User: The target is a LysM domain-containing protein from Candidatus Roizmanbacteria: MLSSESSVTGQISAIQTDQVTFKGNKYTVQLGDSLAGIAERAYGDRESWLRIFNANNIASPDMIEVGMVLNIPR
The starting antibody Fv is: VH: QVQLVQSGAEVRKPGASVTVSCKTSGYTFTLAEIVWVRQAPGQGLEWMGVIMPLFGRTYFAQKFKGRVTLTRDTSTSTVFMELSSLRSDDTAIYYCARRIFSLLLDYSDSEYSFWGQGTLVTVSS VL: DIVMTQSPLSLPVTPGEAASISCRSSQSLLRSNGGKAVDWYLQKPGQSPQLLIYLASNRDTGVPHRFSGSGSGTEFTLKISRVEAEDVGVYYCMQSLKGYTFGQGTKVEIK

Structure prediction before any mutation:
Amino acid sequence: MLSSESSVTGQISAIQTDQVTFKGNKYTVQLGDSLAGIAERAYGDRESWLRIFNANNIASPDMIEVGMVLNIPR
Amino acid sequence: QVQLVQSGAEVRKPGASVTVSCKTSGYTFTLAEIVWVRQAPGQGLEWMGVIMPLFGRTYFAQKFKGRVTLTRDTSTSTVFMELSSLRSDDTAIYYCARRIFSLLLDYSDSEYSFWGQGTLVTVSS
Amino acid sequence: DIVMTQSPLSLPVTPGEAASISCRSSQSLLRSNGGKAVDWYLQKPGQSPQLLIYLASNRDTGVPHRFSGSGSGTEFTLKISRVEAEDVGVYYCMQSLKGYTFGQGTKVEIK
């Protein structure tokens, strides 16, 4: 009883941290990328794509191209 | 539901400017972009530019750079298109159209595109 | 600006026949996310354009299944499996990769 709540909370935090697969400040767009997909890799949260959009001077969220270098705010 | 209601017809002389408004409703103004397209009498559709209202970012067709200005008022969910230095061949029906971002199609069954009713702008001496 | 070239520009059809409209782009329309940045619109006489197909192959809400889109790279096709009288109008392809340039239009009419 005592350790299960703490263990679950710790496990949830660790799982969220381990889901982030990109930790750099600059990301080069790859084939298959969208801003939402990049946000998922950088922050663990697809909904945070606005952070990347706002930090970069692009006209539309859909106007990213392979090879484009994006600033990833931390 | 989603509506784009444009301002009424305009008549202008060559050299003047015109502003067409596009009032939106029925969706979150900041989660889509507004594309401006015109159609001269008997002609095809011609893209002019696009505005992303959240930050007011714009992108223009090469033909219209320097003559078209796109702005928005987020408090009234309205986009404005101003075309300057008018010529007779600018006589056309001007449309606004809402497009949602393709990345958002993963999250929603929202309809992809809606068009305003069009605004006739006549430029004559 | 990316150039979109449609063919044919005029397409008289008999009701019940299939119709096919081609669109070629001056460069690949593949987005970084794998999406194909092509839409198809129909403008019926006296109306605003209406979306039929988005991202090359997805039908918009309420679009009859007789409409289908396909293609990749620089070559895209709209097909109507059985043309009906209500399908008359001008069909446009549009690229959405860099801006929103349209093809010249294909006028479909009943012969």
Where is the site?

Expert: It spans target Val29 to Ala36 and Trp49 to Val66, mostly loops and helices. Numbering runs sequentially along each chain, not by an antibody scheme. All structures and binding effects here are computed and untested by experiment. The starting antibody, our first parent, has no reliable pose.

User: Do heavy-chain Arg57 to Gln and Tyr59 to Leu, with light-chain Arg31 to Trp, leave affinity intact?

Expert: No, predicted affinity drops, so the parent stays. Neither design docks convincingly, so contacts cannot explain why.

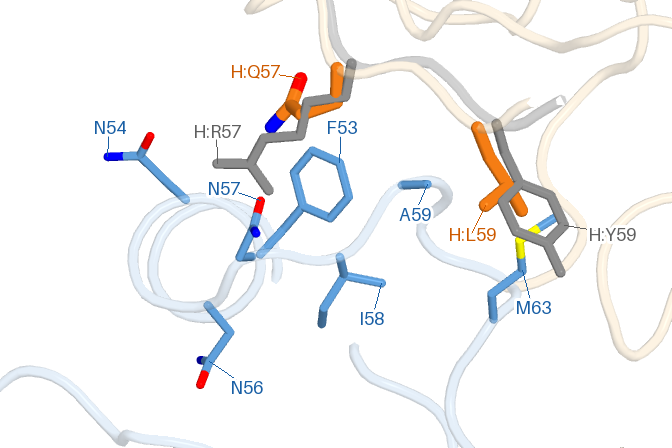
Heavy-chain Arg57 to Gln and Tyr59 to Leu near target Phe53 and Asn57, with old side chains gray, new ones orange and target residues blue. Throughout, dashed lines are the polar contacts of just the one model drawn; the text follows the consensus of the predictions, so the two can differ.

User: Suppose we try heavy-chain Leu31 to Asn and light-chain Ser32 to Ala. An upgrade?

Expert: Yes, a large predicted upgrade, and this becomes the parent. A credible pose appears: light-chain Ala32, in CDR-L1, hydrogen-bonds backbone to backbone with target Gly32 and Ile64 and nestles against Asp33, Ile64 and Glu65. Heavy-chain Asn31 makes no lasting contact, so the alanine seems the likelier contributor, though neither mutation is tested alone.

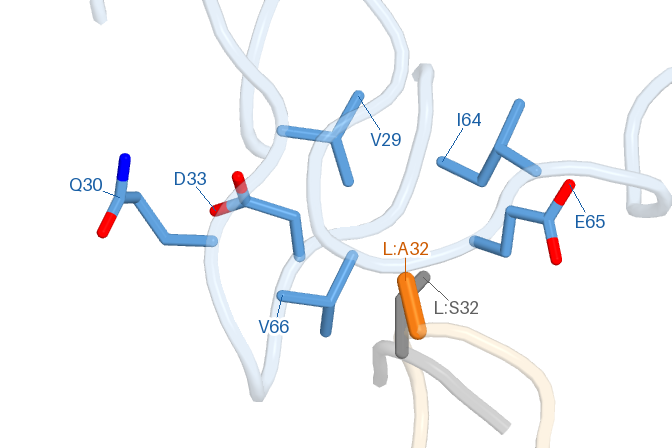
Light-chain Ser32 to Ala near target Asp33, Ile64 and Glu65.

User: What happens with heavy-chain Gly56 to Asp, Leu103 to Glu and Ser108 to Tyr, plus light-chain Gly99 to Asp?

Expert: Predicted binding improves, and all four carry forward. In CDR-H3, heavy-chain Leu103 lay against target Trp49; Glu103 instead hydrogen-bonds to the backbone of Leu35. That residue begins a helix, where free amide groups could suit a carboxylate. The other mutations sit clear of the target or only graze it.

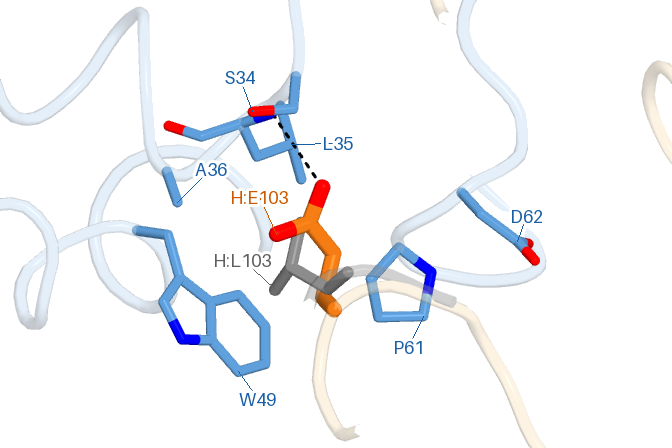
Heavy-chain Leu103 to Glu near target Leu35 and Trp49.

User: Heavy-chain Phe55 to Ile, with light-chain Asn33 to Lys, Leu97 to His and Asp99 to Pro: good idea or bad?

Expert: Neither, really. Modelled binding holds steady, and the parent stays. Heavy-chain Ile55 extends its packing from target Leu50 to Phe53 and Asn54. Light-chain His97 trades packing for a hydrogen bond with Glu65, Pro99 settles against Ala59 and Met63, and Lys33 stays peripheral. However, heavy-chain Glu103 nears the like-charged target Asp62, and heavy-chain Arg99 loses its hydrogen bond to Ser60 and salt bridge to Asp62. Gains and losses may cancel.

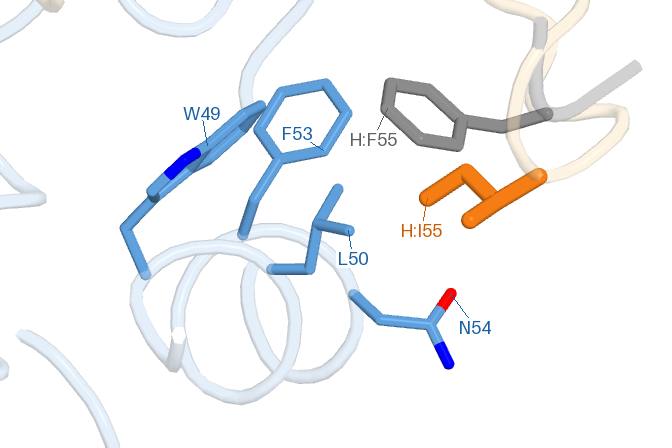
Heavy-chain Phe55 to Ile near target Leu50, Phe53 and Asn54.

User: Do heavy-chain Glu33 to Leu and Ser102 to Glu weaken or strengthen binding?

Expert: They weaken it in the prediction, and are dropped. Leu33, in CDR-H1, replaces a hydrogen bond to target Ser60 with packing. Glu102 keeps the backbone hydrogen bond to target Asp62 but brings negative charge beside it, a plausible repulsion. Heavy-chain Arg99 again lets go.

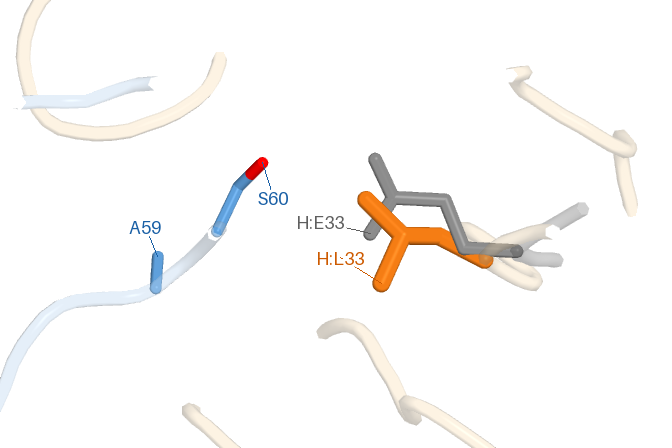
Heavy-chain Glu33 to Leu near target Ala59 and Ser60.

User: How about heavy-chain Met52 to Leu, with light-chain Ala32 to Gly and Ser96 to Leu? Worth it?

Expert: Probably not; binding is predicted to fall. Heavy-chain Leu52 still meets target Phe53 and Pro61, and light-chain position 96 still only brushes Met63. Light-chain Gly32 retains backbone bonding, extending it to Asp33, but loses the packing on Ile64 and Glu65. Alanine's methyl group may therefore matter.

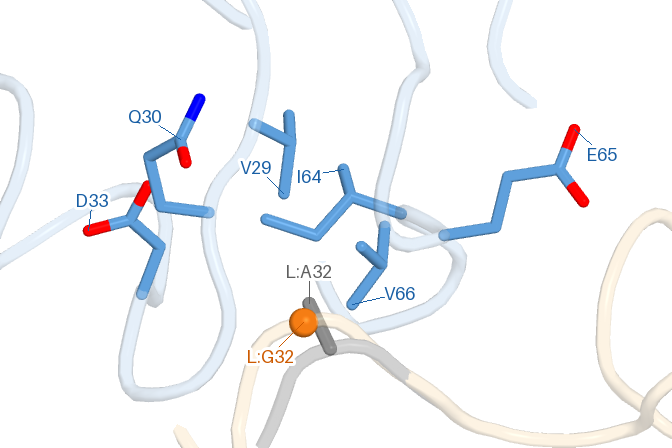
Light-chain Ala32 to Gly near target Asp33, Ile64 and Glu65.

User: Does affinity survive heavy-chain Met52 to Val, with light-chain Arg31 to Lys and Asp99 to Gly?

Expert: No, predicted affinity drops sharply. The shorter heavy-chain Val52 touches target Phe53 but misses Pro61. Light-chain Lys31 loses arginine's salt bridge to Asp62 despite keeping its charge, while Gly99 remains marginal. Heavy-chain Arg99 and light-chain Leu97 also disengage, so the damage may be shared.

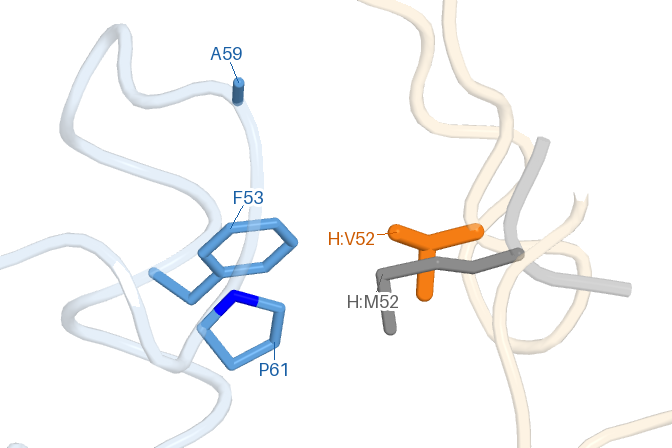
Heavy-chain Met52 to Val near target Phe53 and Pro61.

User: Would heavy-chain Phe101 to Arg and light-chain Ala32 to Lys be an upgrade?

Expert: No, a steep predicted downgrade, with no dependable pose left. In the parent, heavy-chain Phe101 rests on target Pro61 and light-chain Ala32 fits close against the target backbone. Long, charged side chains may suit neither spot.

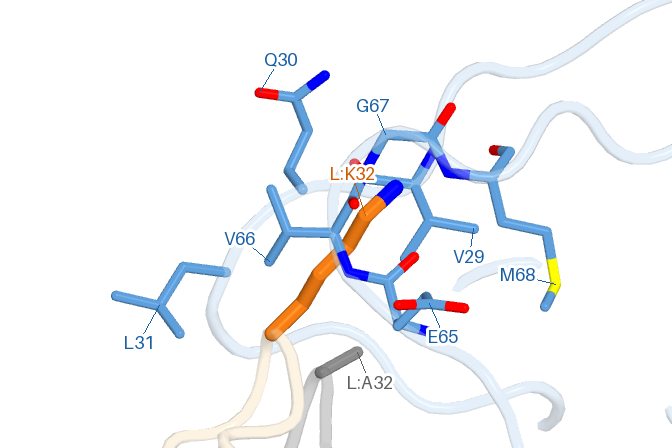
Light-chain Ala32 to Lys, laid onto the parent's pose, near target Val29, Glu65 and Val66.

User: What happens with heavy-chain Tyr59 to Lys and light-chain Gln27 to Ile?

Expert: Predicted binding deteriorates badly. In CDR-H2, heavy-chain Tyr59 covers target Asn57, Ile58 and Ala59, whereas lysine reaches only Ala59, suggesting this loop prefers a broad ring. Light-chain Ile27 gives up a faint contact with Glu65, and light-chain Leu97 also leaves that residue.

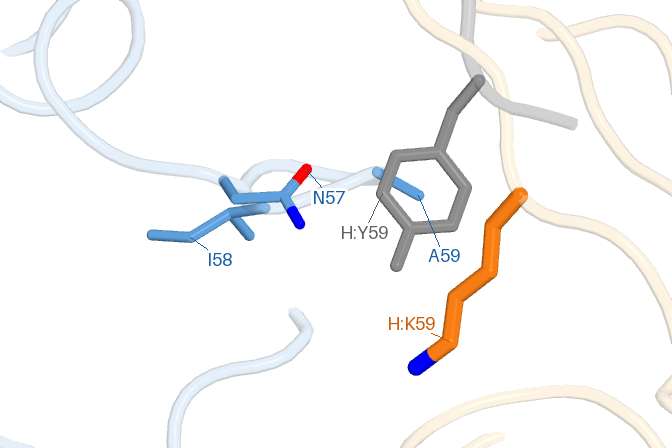
Heavy-chain Tyr59 to Lys near target Asn57, Ile58 and Ala59.

User: Heavy-chain Glu33 to Tyr and Ser102 to Leu: good idea or bad?

Expert: Bad idea; modelled binding falls a long way. Tyr33 packs against target Ser60 and Pro61 in place of the hydrogen bond to Ser60, and Leu102 loses the backbone bond to Asp62. The added bulk may displace CDR-H3.

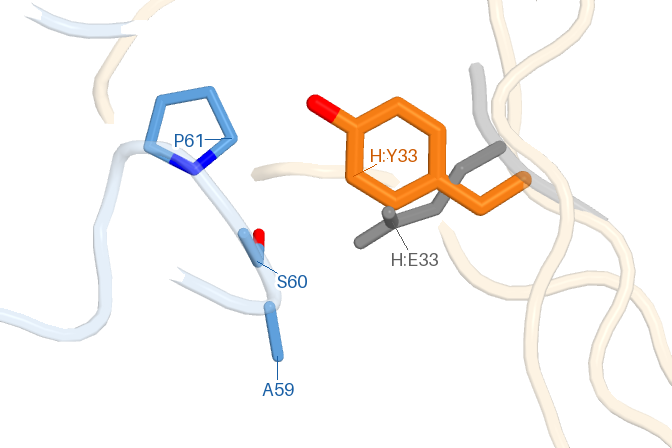
Heavy-chain Glu33 to Tyr near target Ser60 and Pro61.

User: Do heavy-chain Phe55 to Leu and light-chain Arg31 to Asp weaken or strengthen binding?

Expert: They are predicted to weaken it. Heavy-chain Leu55 keeps target Leu50 and adds Phe53, so the charge reversal looks more suspect. Light-chain Asp31 cannot form arginine's salt bridge with Asp62, and heavy-chain Arg99 loses its bridge too.

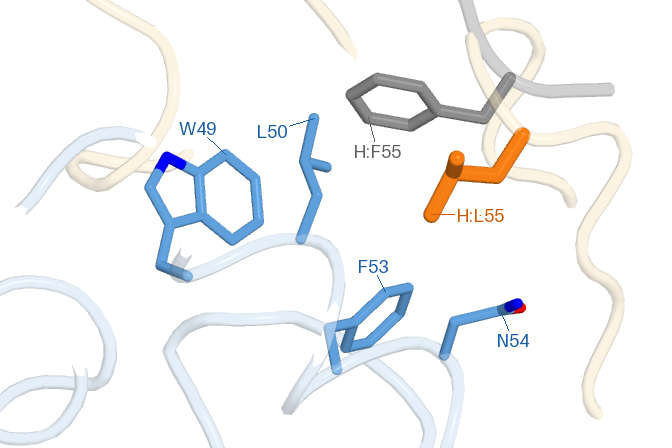
Heavy-chain Phe55 to Leu near target Leu50 and Phe53.

User: Are heavy-chain Tyr59 to Arg and Ser102 to Ala, with light-chain Asn33 to Gln, worth it?

Expert: Probably not; expected binding declines. Light-chain Gln33 now reaches target Ser34 and the Asp62 backbone, and heavy-chain Ala102 keeps its backbone bond. Heavy-chain Arg59 bonds to the Ala59 backbone but uncovers Asn57 and Ile58, while neighbouring Arg57 loses its hydrogen bonds to the backbone of target Phe53 and Asn56. Those CDR-H2 losses may outweigh the gains.

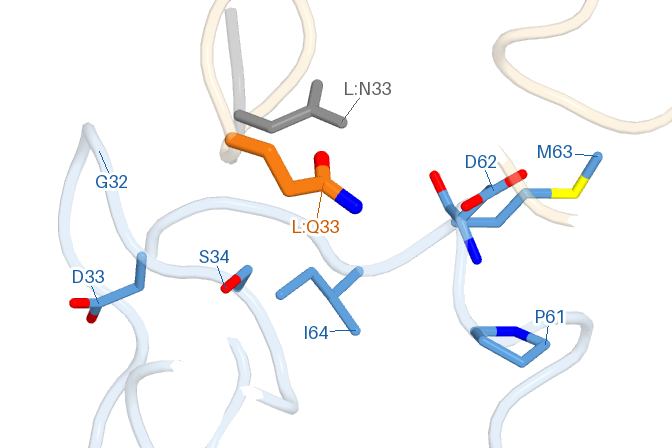
Light-chain Asn33 to Gln near target Ser34 and Asp62.

User: Do heavy-chain Glu33 to Leu, Arg99 to Glu and Glu111 to Asp leave affinity intact?

Expert: Predicted affinity actually increases, giving a new parent. Leu33 again packs on target Ser60, Glu99 abandons arginine's bonds to Ser60 and Asp62, and Asp111 stays clear. Meanwhile heavy-chain Glu103 gains packing and a backbone hydrogen bond at Ala36, which may compensate. Arg99 is thus dispensable here, and Leu33's presence points toward Glu102 as the problem in their earlier trial.

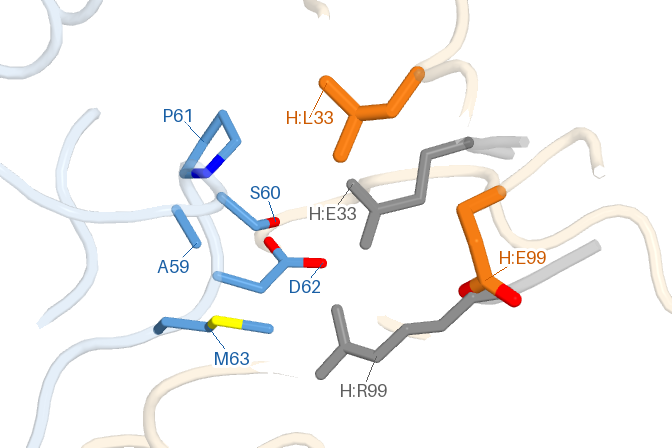
Heavy-chain Glu33 to Leu and Arg99 to Glu near target Ser60 and Asp62.

User: Suppose we swap heavy-chain Met52 to Asn, Ser102 to Glu and Glu103 to Leu. An upgrade?

Expert: No, a large predicted downgrade, and the pose becomes uncertain. Polar Asn52 replaces a methionine lying against target Trp49, Phe53 and Pro61. Glu102 could repel Asp62, and Leu103's side chain cannot hydrogen-bond to Leu35 and Ala36. Any of these might be responsible.

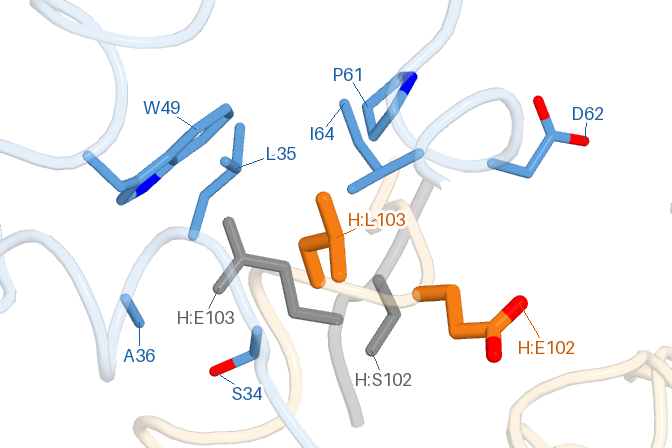
Heavy-chain Glu103 to Leu and Ser102 to Glu near target Leu35, Ala36 and Asp62.

User: What happens with heavy-chain Leu33 to Ile, Tyr59 to Phe and Glu103 to Ile?

Expert: Modelled binding deteriorates markedly. Ile33 and Phe59 preserve their predecessors' contacts. Ile103 packs against target Ala36 and Trp49 but forfeits the hydrogen bonds to the Leu35 and Ala36 backbone, the likeliest cause.

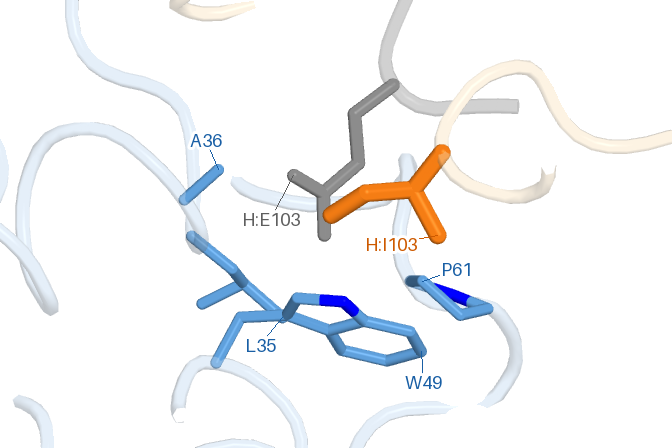
Heavy-chain Glu103 to Ile near target Leu35, Ala36 and Trp49, with the parent laid onto the new pose.

User: Which design is best overall, and what does this target want?

Expert: The parent from trial 13, which also carries the mutations of trials 2 and 3, has a confident pose and far better predicted binding than the start: VH: QVQLVQSGAEVRKPGASVTVSCKTSGYTFTNALIVWVRQAPGQGLEWMGVIMPLFDRTYFAQKFKGRVTLTRDTSTSTVFMELSSLRSDDTAIYYCAREIFSELLDYYDSDYSFWGQGTLVTVSS VL: DIVMTQSPLSLPVTPGEAASISCRSSQSLLRANGGKAVDWYLQKPGQSPQLLIYLASNRDTGVPHRFSGSGSGTEFTLKISRVEAEDVGVYYCMQSLKDYTFGQGTKVEIK

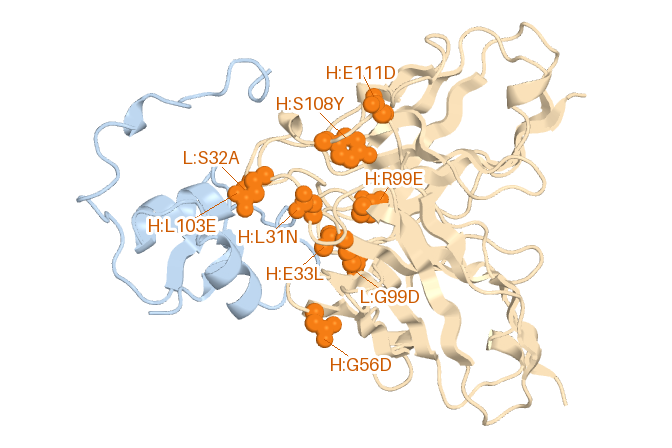
The final complex, target pale blue and binder pale orange, with side chains changed from the start as orange spheres.

Although mutations always come in groups, the predictions favor two anchors on the target backbone: a small alanine at light-chain 32, by Gly32 and Ile64, and glutamate at heavy-chain 103, by Leu35 and Ala36.

They also favor hydrophobic heavy-chain cover: Met52 and Phe101 on target Trp49 and Pro61, Leu54 and Phe55 on Leu50, and an aromatic ring at 59 along Asn57 to Ala59. Heavy-chain Arg57 bonds to the backbone of Phe53, Asn56 and Ile58, while light-chain Leu97 and Lys98 hold Glu65.

The predictions argue against bulk or negative charge at heavy-chain 102 beside target Asp62, shorter or polar residues at heavy-chain 52, hydrophobic ones at heavy-chain 103, and replacing light-chain Arg31 or Ala32.